# Fitting a nanobody to a helix and strand surface of a Dabb family protein

A surface that mixes acidic side chains, hydrophobic side chains and backbone polar groups poses a problem of balance. A binder gains by shielding nonpolar atoms from water, but pays for each polar group it buries without a partner. Here a nanobody meets such a surface on a Dabb family protein from Cytophagaceae. Every structure and outcome reflects how a predictive model sees the interface, and none comes from an experiment.

Target sequence: MLSPISHTAVLKFKPAVSEQEKLEFFKALKNLESISGVQKLEISKQISTKNHFEYFFSMIFDTQEIYDAYSNHSLHNEFVQTYWIPLVEDFMEIDTIKI

Starting nanobody: EVQLVESGGGVVQPGGSLRLSCAASGFISSNEAMYWYRQAAGIERELIASIFNERTPIYVDSVKGRFTISRDNSENTMYLQMNSLRAEDTGLYYCAKLRFGGGYLYSGIIERLLVWGQGTLVTVSS

The predicted pose of the binder on its target:
């Protein structure tokens, strides 16, 4: 009965964040693929002018249990506290299942 | 909710040193990062240093080699040793930590997800 979870976020960097810092951020984000259960990590640049977010990423998790394990994983925590908090200004997370 | 209180600010001449403290009202695990920010007049707060578990602390370029962040988990206190101070280091210095653990974040403006101290003023003037 349970559908896979699509974990999606859009983000805007702080104004002072350099291109080198963005590259390191995305390298660290890519490394989250090593966490068990992360599938189909995609990272994209926004091209619409209809909102202020600059980048998008998504991952798929087969179950809520797997997603929770990802959220509590030490690599995820390190990414959040070392890269996300220092560099991101604003973000929106949207987690979905198919209708 | 853990509260954070900064101290150690003051007036100092260029080239001088100050040591800032950030006392927490309760235990903060080494798996929770702590941050120093500063705010000069008319400018948004900028992150200047972070410390996370046993990893090498991270600094912005403008303070590397002059500032050293450290923490004493037994006293729930973080420090910022500031050496070779310059006029551009003048500002209000804040410590911060993520309000909740890093596993779950509510969407929104990152500054609203942090617990902040009240700030301690550093003035570097001749």
């Amino acid at each position: 009965m349970l559908s896979p979870i699509s974990h999606t976020a859009v983000l805007k960097f702080k104004p002072a964040v350099s291109e080198q810092e963005k590259l390191e951020f995305f390298k660290a984000l890519k490394n989250l693929e090593s966490i068990s259960g992360v599938q189909k990590l995609e990272i994209s640049k926004q091209i619409s002018t209809k909102n202020h977010f600059e980048y998008f990423f998504s991952m798929i998790f087969d179950t809520q249990e797997i997603y929770d394990a990802y959220s509590n994983h030490s690599l995820h925590n390190e990414f959040v506290q070392t890269y996300w908090i220092p560099l991101v200004e604003d973000f929106m997370e949207i987690d979905t299942i198919k209708i | 909710e853990v509260q954070l209180v900064e101290s150690g600010g003051g007036v100092v001449q260029p080239g001088g040193s100050l040591r800032l403290s950030c006392a927490a009202s309760g235990f903060i695990s080494s798996n929770e990062a702590m941050y120093w920010y500063r705010q000069a007049a008319g400018i948004e707060r900028e992150l200047i240093a972070s410390i996370f578990n046993e990893r090498t602390p991270i600094y912005v370029d403008s303070v590397k080699g002059r500032f050293t962040i450290s923490r004493d988990n037994s006293e729930n206190t973080m420090y910022l040793q500031m050496n070779s101070l310059r006029a551009e280091d003048t500002g209000l210095y804040y410590c911060a930590k993520l309000r909740f653990g890093g596993g779950y974040l509510y969407s929104g403006i990152i500054e609203r997800l942090l617990v902040w101290g009240q700030g301690t003023l550093v003035t570097v003037s001749s």

Numbering runs sequentially along each chain, without an antibody scheme. Residues belong to the nanobody unless labelled as the target's.

## Trial 1: p.Ile109Lys

Ile109, in the CDR3 loop, rests against target Asp90. Replacing it with lysine leaves predicted affinity about the same, so the starting design remains the running best. Lys109 only grazes target Glu89, Asp90 and Phe91, forming no steady salt bridge despite the nearby acids.

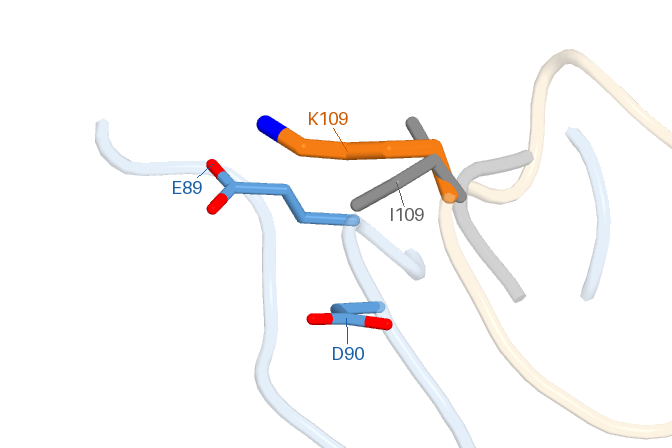
The p.Ile109Lys edit, with the old side chain in gray, the new in orange, and target Glu89 and Asp90 in blue. These views use one predicted model apiece and draw its polar contacts as dashes; the discussion ignores those that don't recur across predictions.

## Trial 2: p.Asn31Thr, p.Gly103Ser and p.Tyr104Gln

In CDR1, the Asn31 backbone hydrogen-bonds to target Asn77 and Gln81. In CDR3, Gly103 skims target Ser71 and His76, while Tyr104 lies against that serine. The variant ranks lower and is dropped. Thr31 keeps only the bond to target Gln81, Ser103 and Gln104 find no steady partners, and Leu105 leaves target Phe91. Thinner packing may explain the decline.

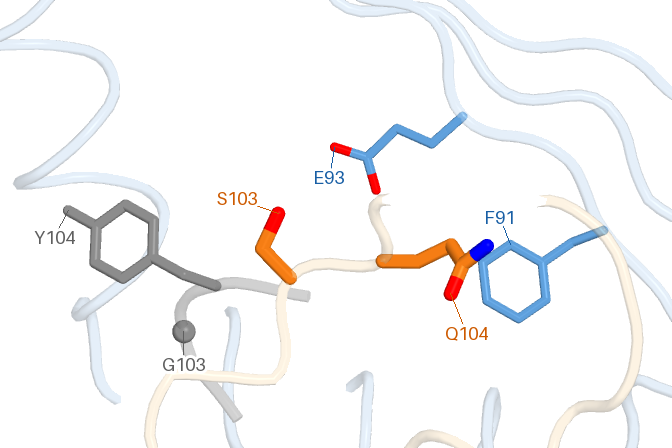
Edits p.Gly103Ser and p.Tyr104Gln with target Phe91 and Glu93, the old binder superimposed on the new pose.

## Trial 3: p.Tyr106Arg

Tyr106 in CDR3 has only marginal contact with target Phe91. Arginine here is expected to enhance affinity, and the variant becomes the running best. Arg106 is just as peripheral, so its own contacts do not explain the gain. Elsewhere, Tyr35 adds contacts with target Gln81 and Pro86, and Phe52 reaches target Gln81 as Asn31 loses its bond there.

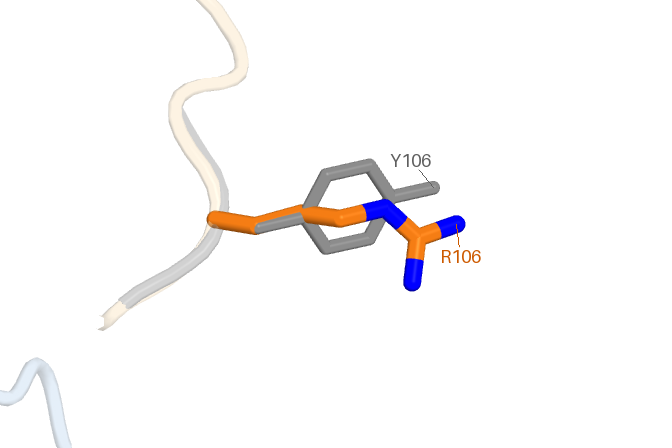
The p.Tyr106Arg edit, with no target residue near enough to draw.

## Trial 4: p.Gly108Ile and p.Leu113Ile

Both CDR3 residues meet target Phe91, Gly108 through a hydrogen bond between backbones and Leu113 through packing. The calculation strongly disfavors the pair, which is discarded. The nanobody can no longer be placed reliably. A branched side chain at 108 may hinder backbone pairing, although either edit could be responsible.

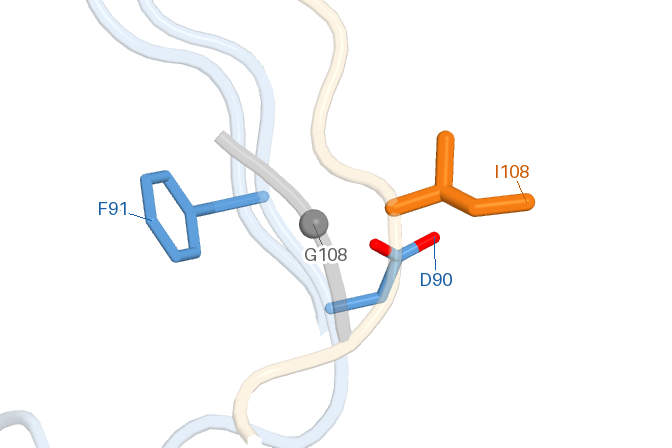
The p.Gly108Ile edit beside target Asp90 and Phe91.

## Trial 5: p.Glu32Asp, p.Tyr35Arg and p.Gly108Glu

In CDR1, Glu32 brushes target Gln81, while Tyr35 hydrogen-bonds to it and covers target Ile85 and Pro86. Gly108 pairs with target Phe91. This combination comes out far behind in the prediction. No dependable binding geometry emerges, perhaps because charged groups replace both a packed ring and a closely fitted glycine.

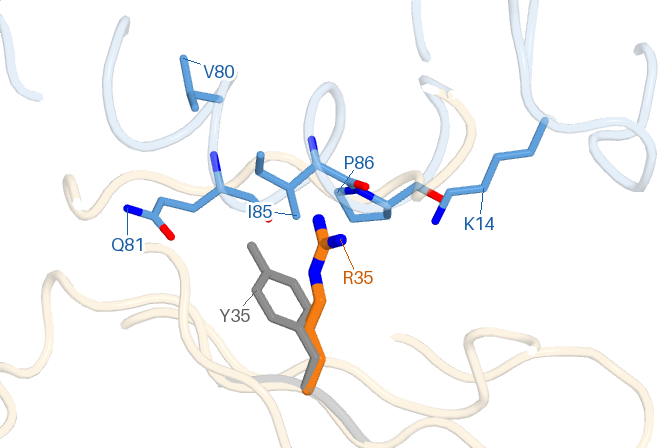
The p.Tyr35Arg edit, superimposed on the earlier pose, with target Lys14, Val80, Gln81, Ile85 and Pro86.

## Trial 6: p.Ile58Arg, p.Ser107Glu and p.Gly108Leu

Ile58 in CDR2 scarcely reaches target Thr82. Ser107 touches target Met92 and bonds to the backbone of target Glu93, beside the Gly108 pairing. The edits are predicted to diminish binding greatly. Arg58 gains a salt bridge to target Glu21, but positions 107 and 108 lose their hydrogen bonds. Added bulk and negative charge plausibly push the loop off this acidic strand.

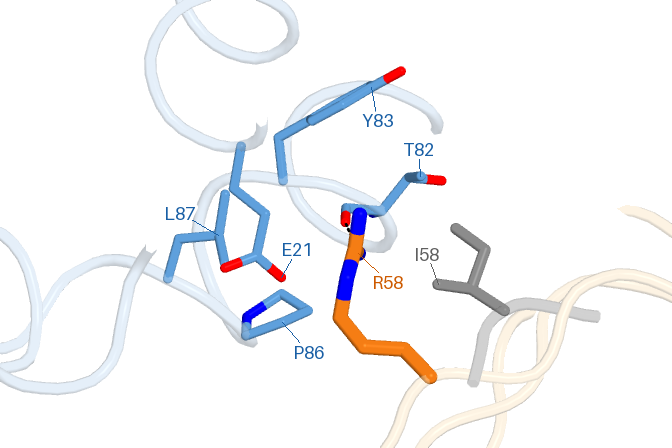
The p.Ile58Arg edit among target Glu21, Thr82, Tyr83, Pro86 and Leu87.

## Trial 7: p.Ile110Gln

Ile110 in CDR3 nestles among target Ile85, Val88, Glu89 and Phe91, pairing its backbone with that of the glutamate. With glutamine, the design ranks far lower and has no reliable docking arrangement. This lone edit suggests that the hydrophobic patch cannot repay the cost of stripping water from an amide.

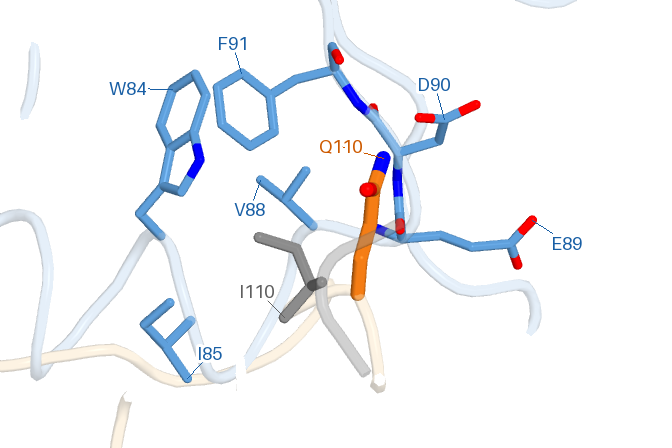
The p.Ile110Gln edit, superimposed on the earlier pose, with target Trp84, Ile85 and Val88 through Phe91.

## Trial 8: p.Phe52Gln and p.Leu113Phe

Phe52 in CDR2 lies across target Glu78 and Gln81, and Leu113 against target Phe91. Together the edits are expected to reduce affinity sharply, so the trial 3 design remains the running best. The modelled complex is too uncertain to supply contacts. Lost aromatic packing at 52 and crowding at 113 are both possible causes.

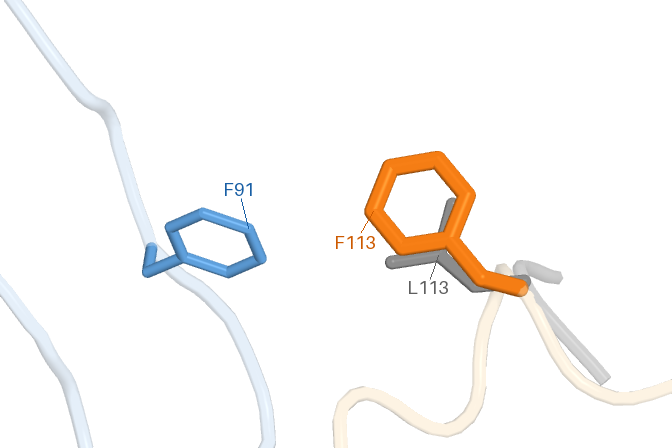
The p.Leu113Phe edit, superimposed on the earlier pose, beside target Phe91.

## Trial 9: p.Thr56Lys and p.Ile110Val

Thr56 in CDR2 has no lasting target contact, whereas Ile110 occupies the hydrophobic patch. The pair is favored by the calculation, and both edits carry forward. Lys56 remains unengaged, and Val110 preserves the isoleucine's contacts. Valine may fit more comfortably, or lysine may complement the target's acidity at a distance, but the contacts cannot distinguish these explanations.

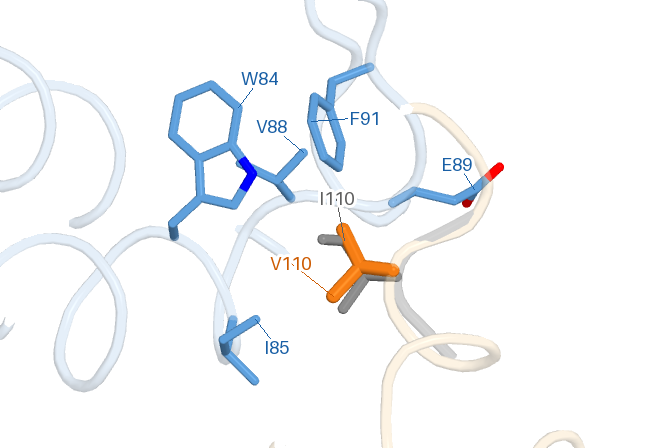
The p.Ile110Val edit among target Trp84, Ile85, Val88, Glu89 and Phe91.

## Trial 10: p.Arg106Phe and p.Val110Ala

Arg106 grazes target Phe91, while Val110 sits in the hydrophobic patch. In the prediction, this variant falls far behind the running best, and its placement is unresolved. Alanine is probably too small to fill the patch, though removing the previously favorable arginine may also matter.

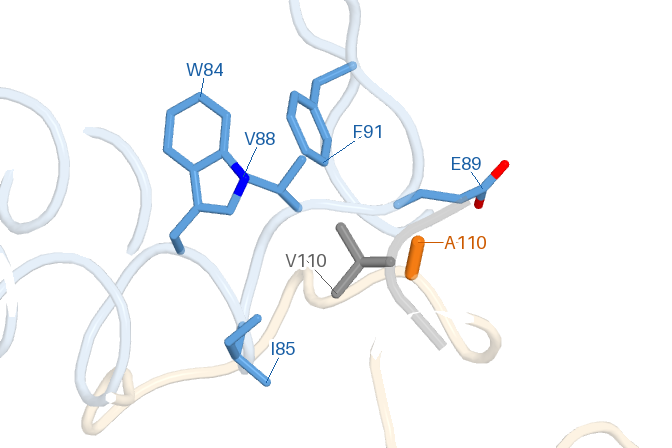
The p.Val110Ala edit, superimposed on the earlier pose, with target Trp84, Ile85, Val88, Glu89 and Phe91.

## Trial 11: p.Asn31Thr, p.Ile58Tyr and p.Gly103Ser

The Asn31 backbone bonds to target Asn77, Ile58 skims target Thr82, and Gly103 brushes target Ser71 and His76. The calculation disfavors this set. Tyr58 hydrogen-bonds to target Glu21 and packs against it and target Pro86 and Leu87. However, Thr31 switches to target Gln81, Ser103 is unengaged, and Leu105 leaves target Val80 and Phe91. The edits shared with trial 2 may unsettle Leu105.

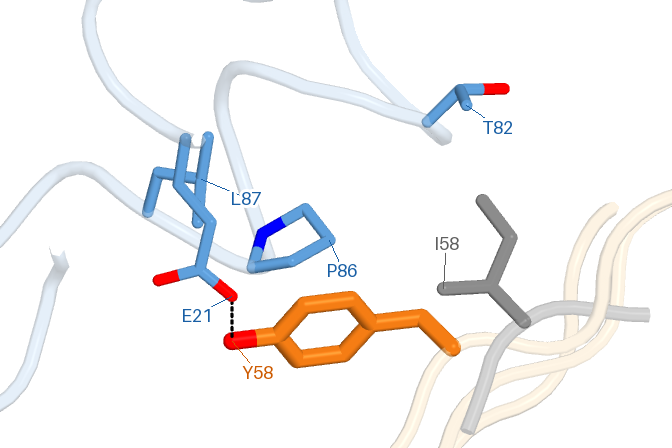
The p.Ile58Tyr edit with target Glu21, Thr82, Pro86 and Leu87.

## Trial 12: p.Arg55Asn, p.Leu98Met and p.Val110Tyr

Arg55 in CDR2 forms a salt bridge with target Glu78, Leu98 in CDR3 touches target Ile85, and Val110 fills its patch. A large reduction in affinity is expected from these edits. Asn55 disengages, although Lys56 takes over the bridge and Met98 adds contact with target Gln81. Tyr110 reaches target Trp84 but loses backbone pairing with target Glu89, while Ser107 releases target Glu93. The larger ring may pry the loop from the strand.

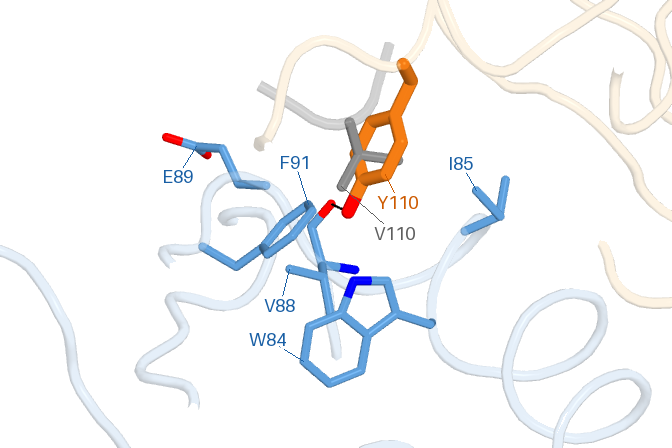
The p.Val110Tyr edit among target Trp84, Ile85, Val88, Glu89 and Phe91.

## Trial 13: p.Ile58Tyr

Ile58, at the fringe of target Thr82, now changes alone. The variant ranks about level with the running best and is not retained. Tyr58 hydrogen-bonds to target Glu21 and Phe52 reaches target Thr82, but Arg55 loses its salt bridge. These changes may cancel.

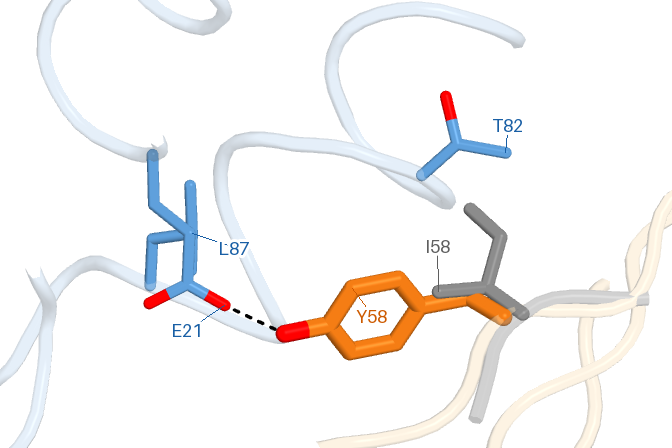
The p.Ile58Tyr edit with target Glu21, Thr82 and Leu87.

## Trial 14: p.Ile58Tyr, p.Gly102Pro and p.Leu113Asn

Ile58 lies near target Thr82, Gly102 in CDR3 lightly touches target His76, Asn77 and Val80, and Leu113 leans on target Phe91. The combination is predicted to boost binding and becomes the running best.

Pro102 packs against target Asn77, Val80 and Gln81. Tyr58 bonds to target Glu21 and covers target Pro86 and Leu87, while Asn113 largely withdraws. Proline may both stiffen the loop and supply nonpolar surface to the helix. Tyr58 alone was neutral, but no trial separates the other contributions.

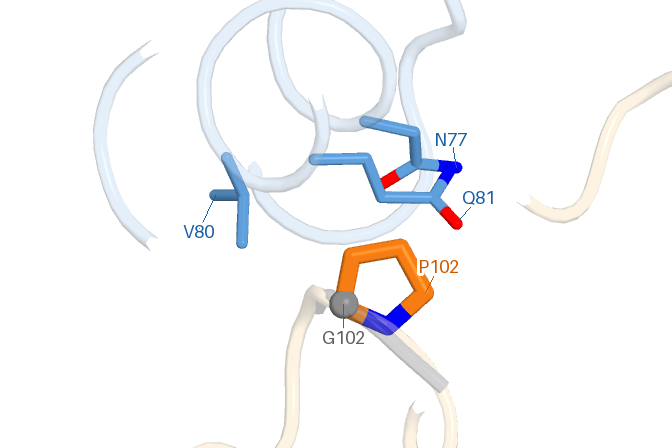
The p.Gly102Pro edit beside target Asn77, Val80 and Gln81.

## Trial 15: p.Phe52Ser, p.Leu98Trp and p.Pro102Ser

Phe52, Leu98 and Pro102 all pack around target Gln81 and its helical neighbors. Their replacement is heavily disfavored by the calculation, which finds no trustworthy arrangement of the complex. The serines probably remove useful packing, and tryptophan may overfill the space left by leucine.

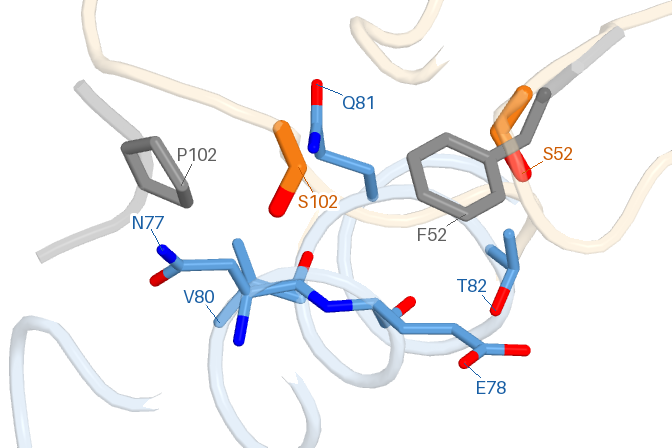
Edits p.Pro102Ser and p.Phe52Ser, superimposed on the earlier pose, with target Asn77, Glu78, Val80, Gln81 and Thr82.

## Trial 16: p.Tyr35Trp, p.Pro102Ser and p.Glu111Tyr

Tyr35 bonds to the backbone of target Gln81 and covers target Ile85 and Pro86. Pro102 rests on the helix, and Glu111 in CDR3 forms a salt bridge with target Lys14. The edited design ranks much lower. Trp35 retains only target Ile85, Ser102 hardly reaches target Gln81, and Tyr111 has no steady partner. Any of these losses could contribute.

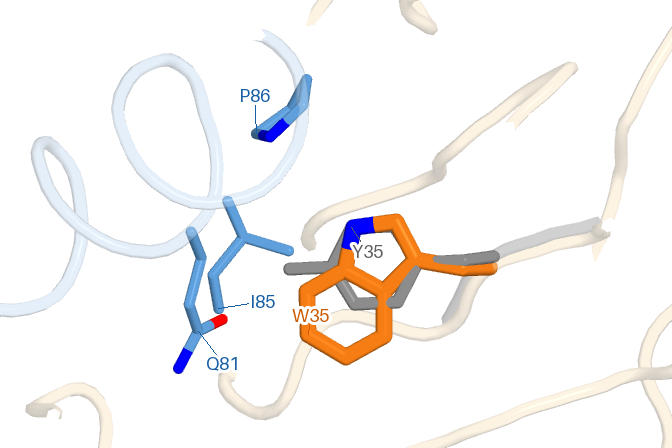
The p.Tyr35Trp edit with target Gln81, Ile85 and Pro86.

## Trial 17: p.Tyr104Arg

In the running best, Tyr104 merely brushes target Asn72. Expected affinity is essentially unchanged with arginine, and the edit is not kept. Arg104 makes no persistent contact, consistent with a position that now faces mostly solvent.

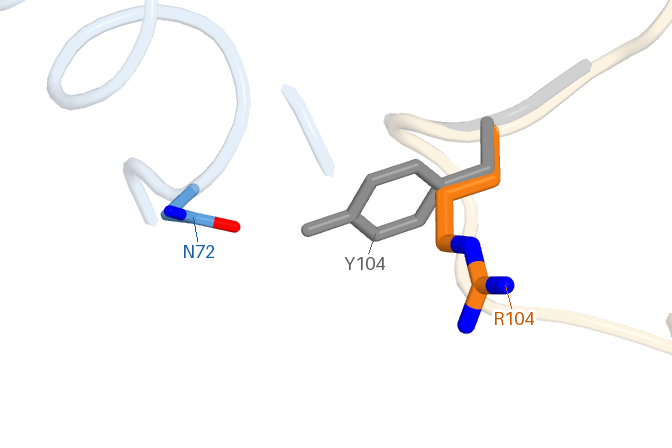
The p.Tyr104Arg edit near target Asn72.

## Trial 18: p.Ser107Arg and p.Gly108Tyr

Ser107 and Gly108 hydrogen-bond to the target backbone at Glu93 and Phe91, respectively. Predicted binding diminishes steeply with these edits. Tyr108 keeps its backbone bond and adds packing against target Phe91 and Met92, but Arg107 loses the serine's bond, and Ile109 loses a backbone hydrogen bond to target Asp90. Extra packing apparently cannot offset the disturbance on either side.

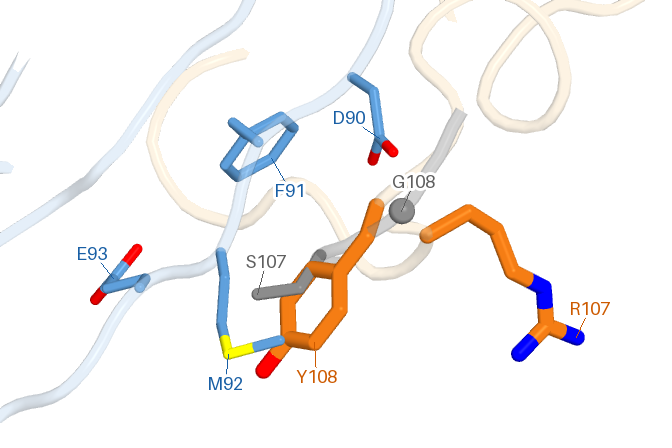
Edits p.Gly108Tyr and p.Ser107Arg along target Asp90, Phe91, Met92 and Glu93.

## The final design

The overall best comes from trial 14 and stands far ahead of the start in the prediction. It carries p.Thr56Lys, p.Ile58Tyr, p.Gly102Pro, p.Tyr106Arg, p.Ile110Val and p.Leu113Asn.

Final nanobody: EVQLVESGGGVVQPGGSLRLSCAASGFISSNEAMYWYRQAAGIERELIASIFNERKPYYVDSVKGRFTISRDNSENTMYLQMNSLRAEDTGLYYCAKLRFGPGYLRSGIVERNLVWGQGTLVTVSS

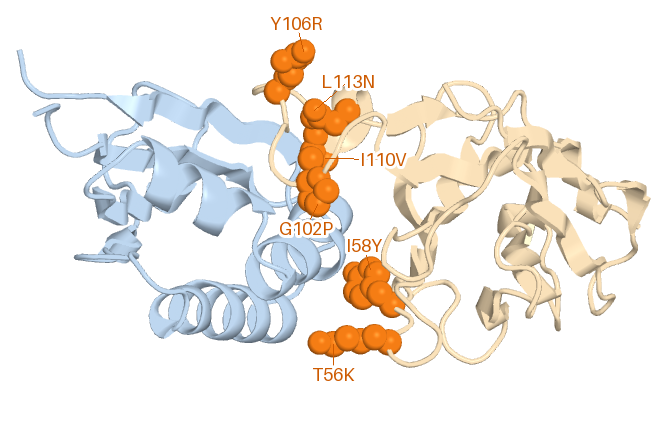
The final complex, with the target pale blue, the nanobody pale orange, and side chains that differ from the start as orange spheres.

## What this target wants from a binder

The predictions favor a CDR3 that hydrogen-bonds along the target strand from Glu89 to Glu93. That means small residues at 107 and 108, serine and glycine here, and a medium, branched hydrophobic residue, valine or isoleucine, at 110. Glutamine at 110 is strongly disfavored on its own. Alanine or tyrosine there, and every tested replacement of Gly108, also look best avoided, although they appear only alongside other edits.

On the target's helical surface, the favored design places aromatic rings at 35 and 52 and nonpolar side chains at 98, 102 and 105, with Tyr35 also supplying a hydrogen bond. At the rim, Tyr58 meets target Glu21 and Glu111 pairs with target Lys14. Arginine is favored at 106, but positive charge at 104 or 109 brings no predicted benefit. Above all, the calculations disfavor variants that gain side-chain contacts at the expense of hydrogen bonds along the strand.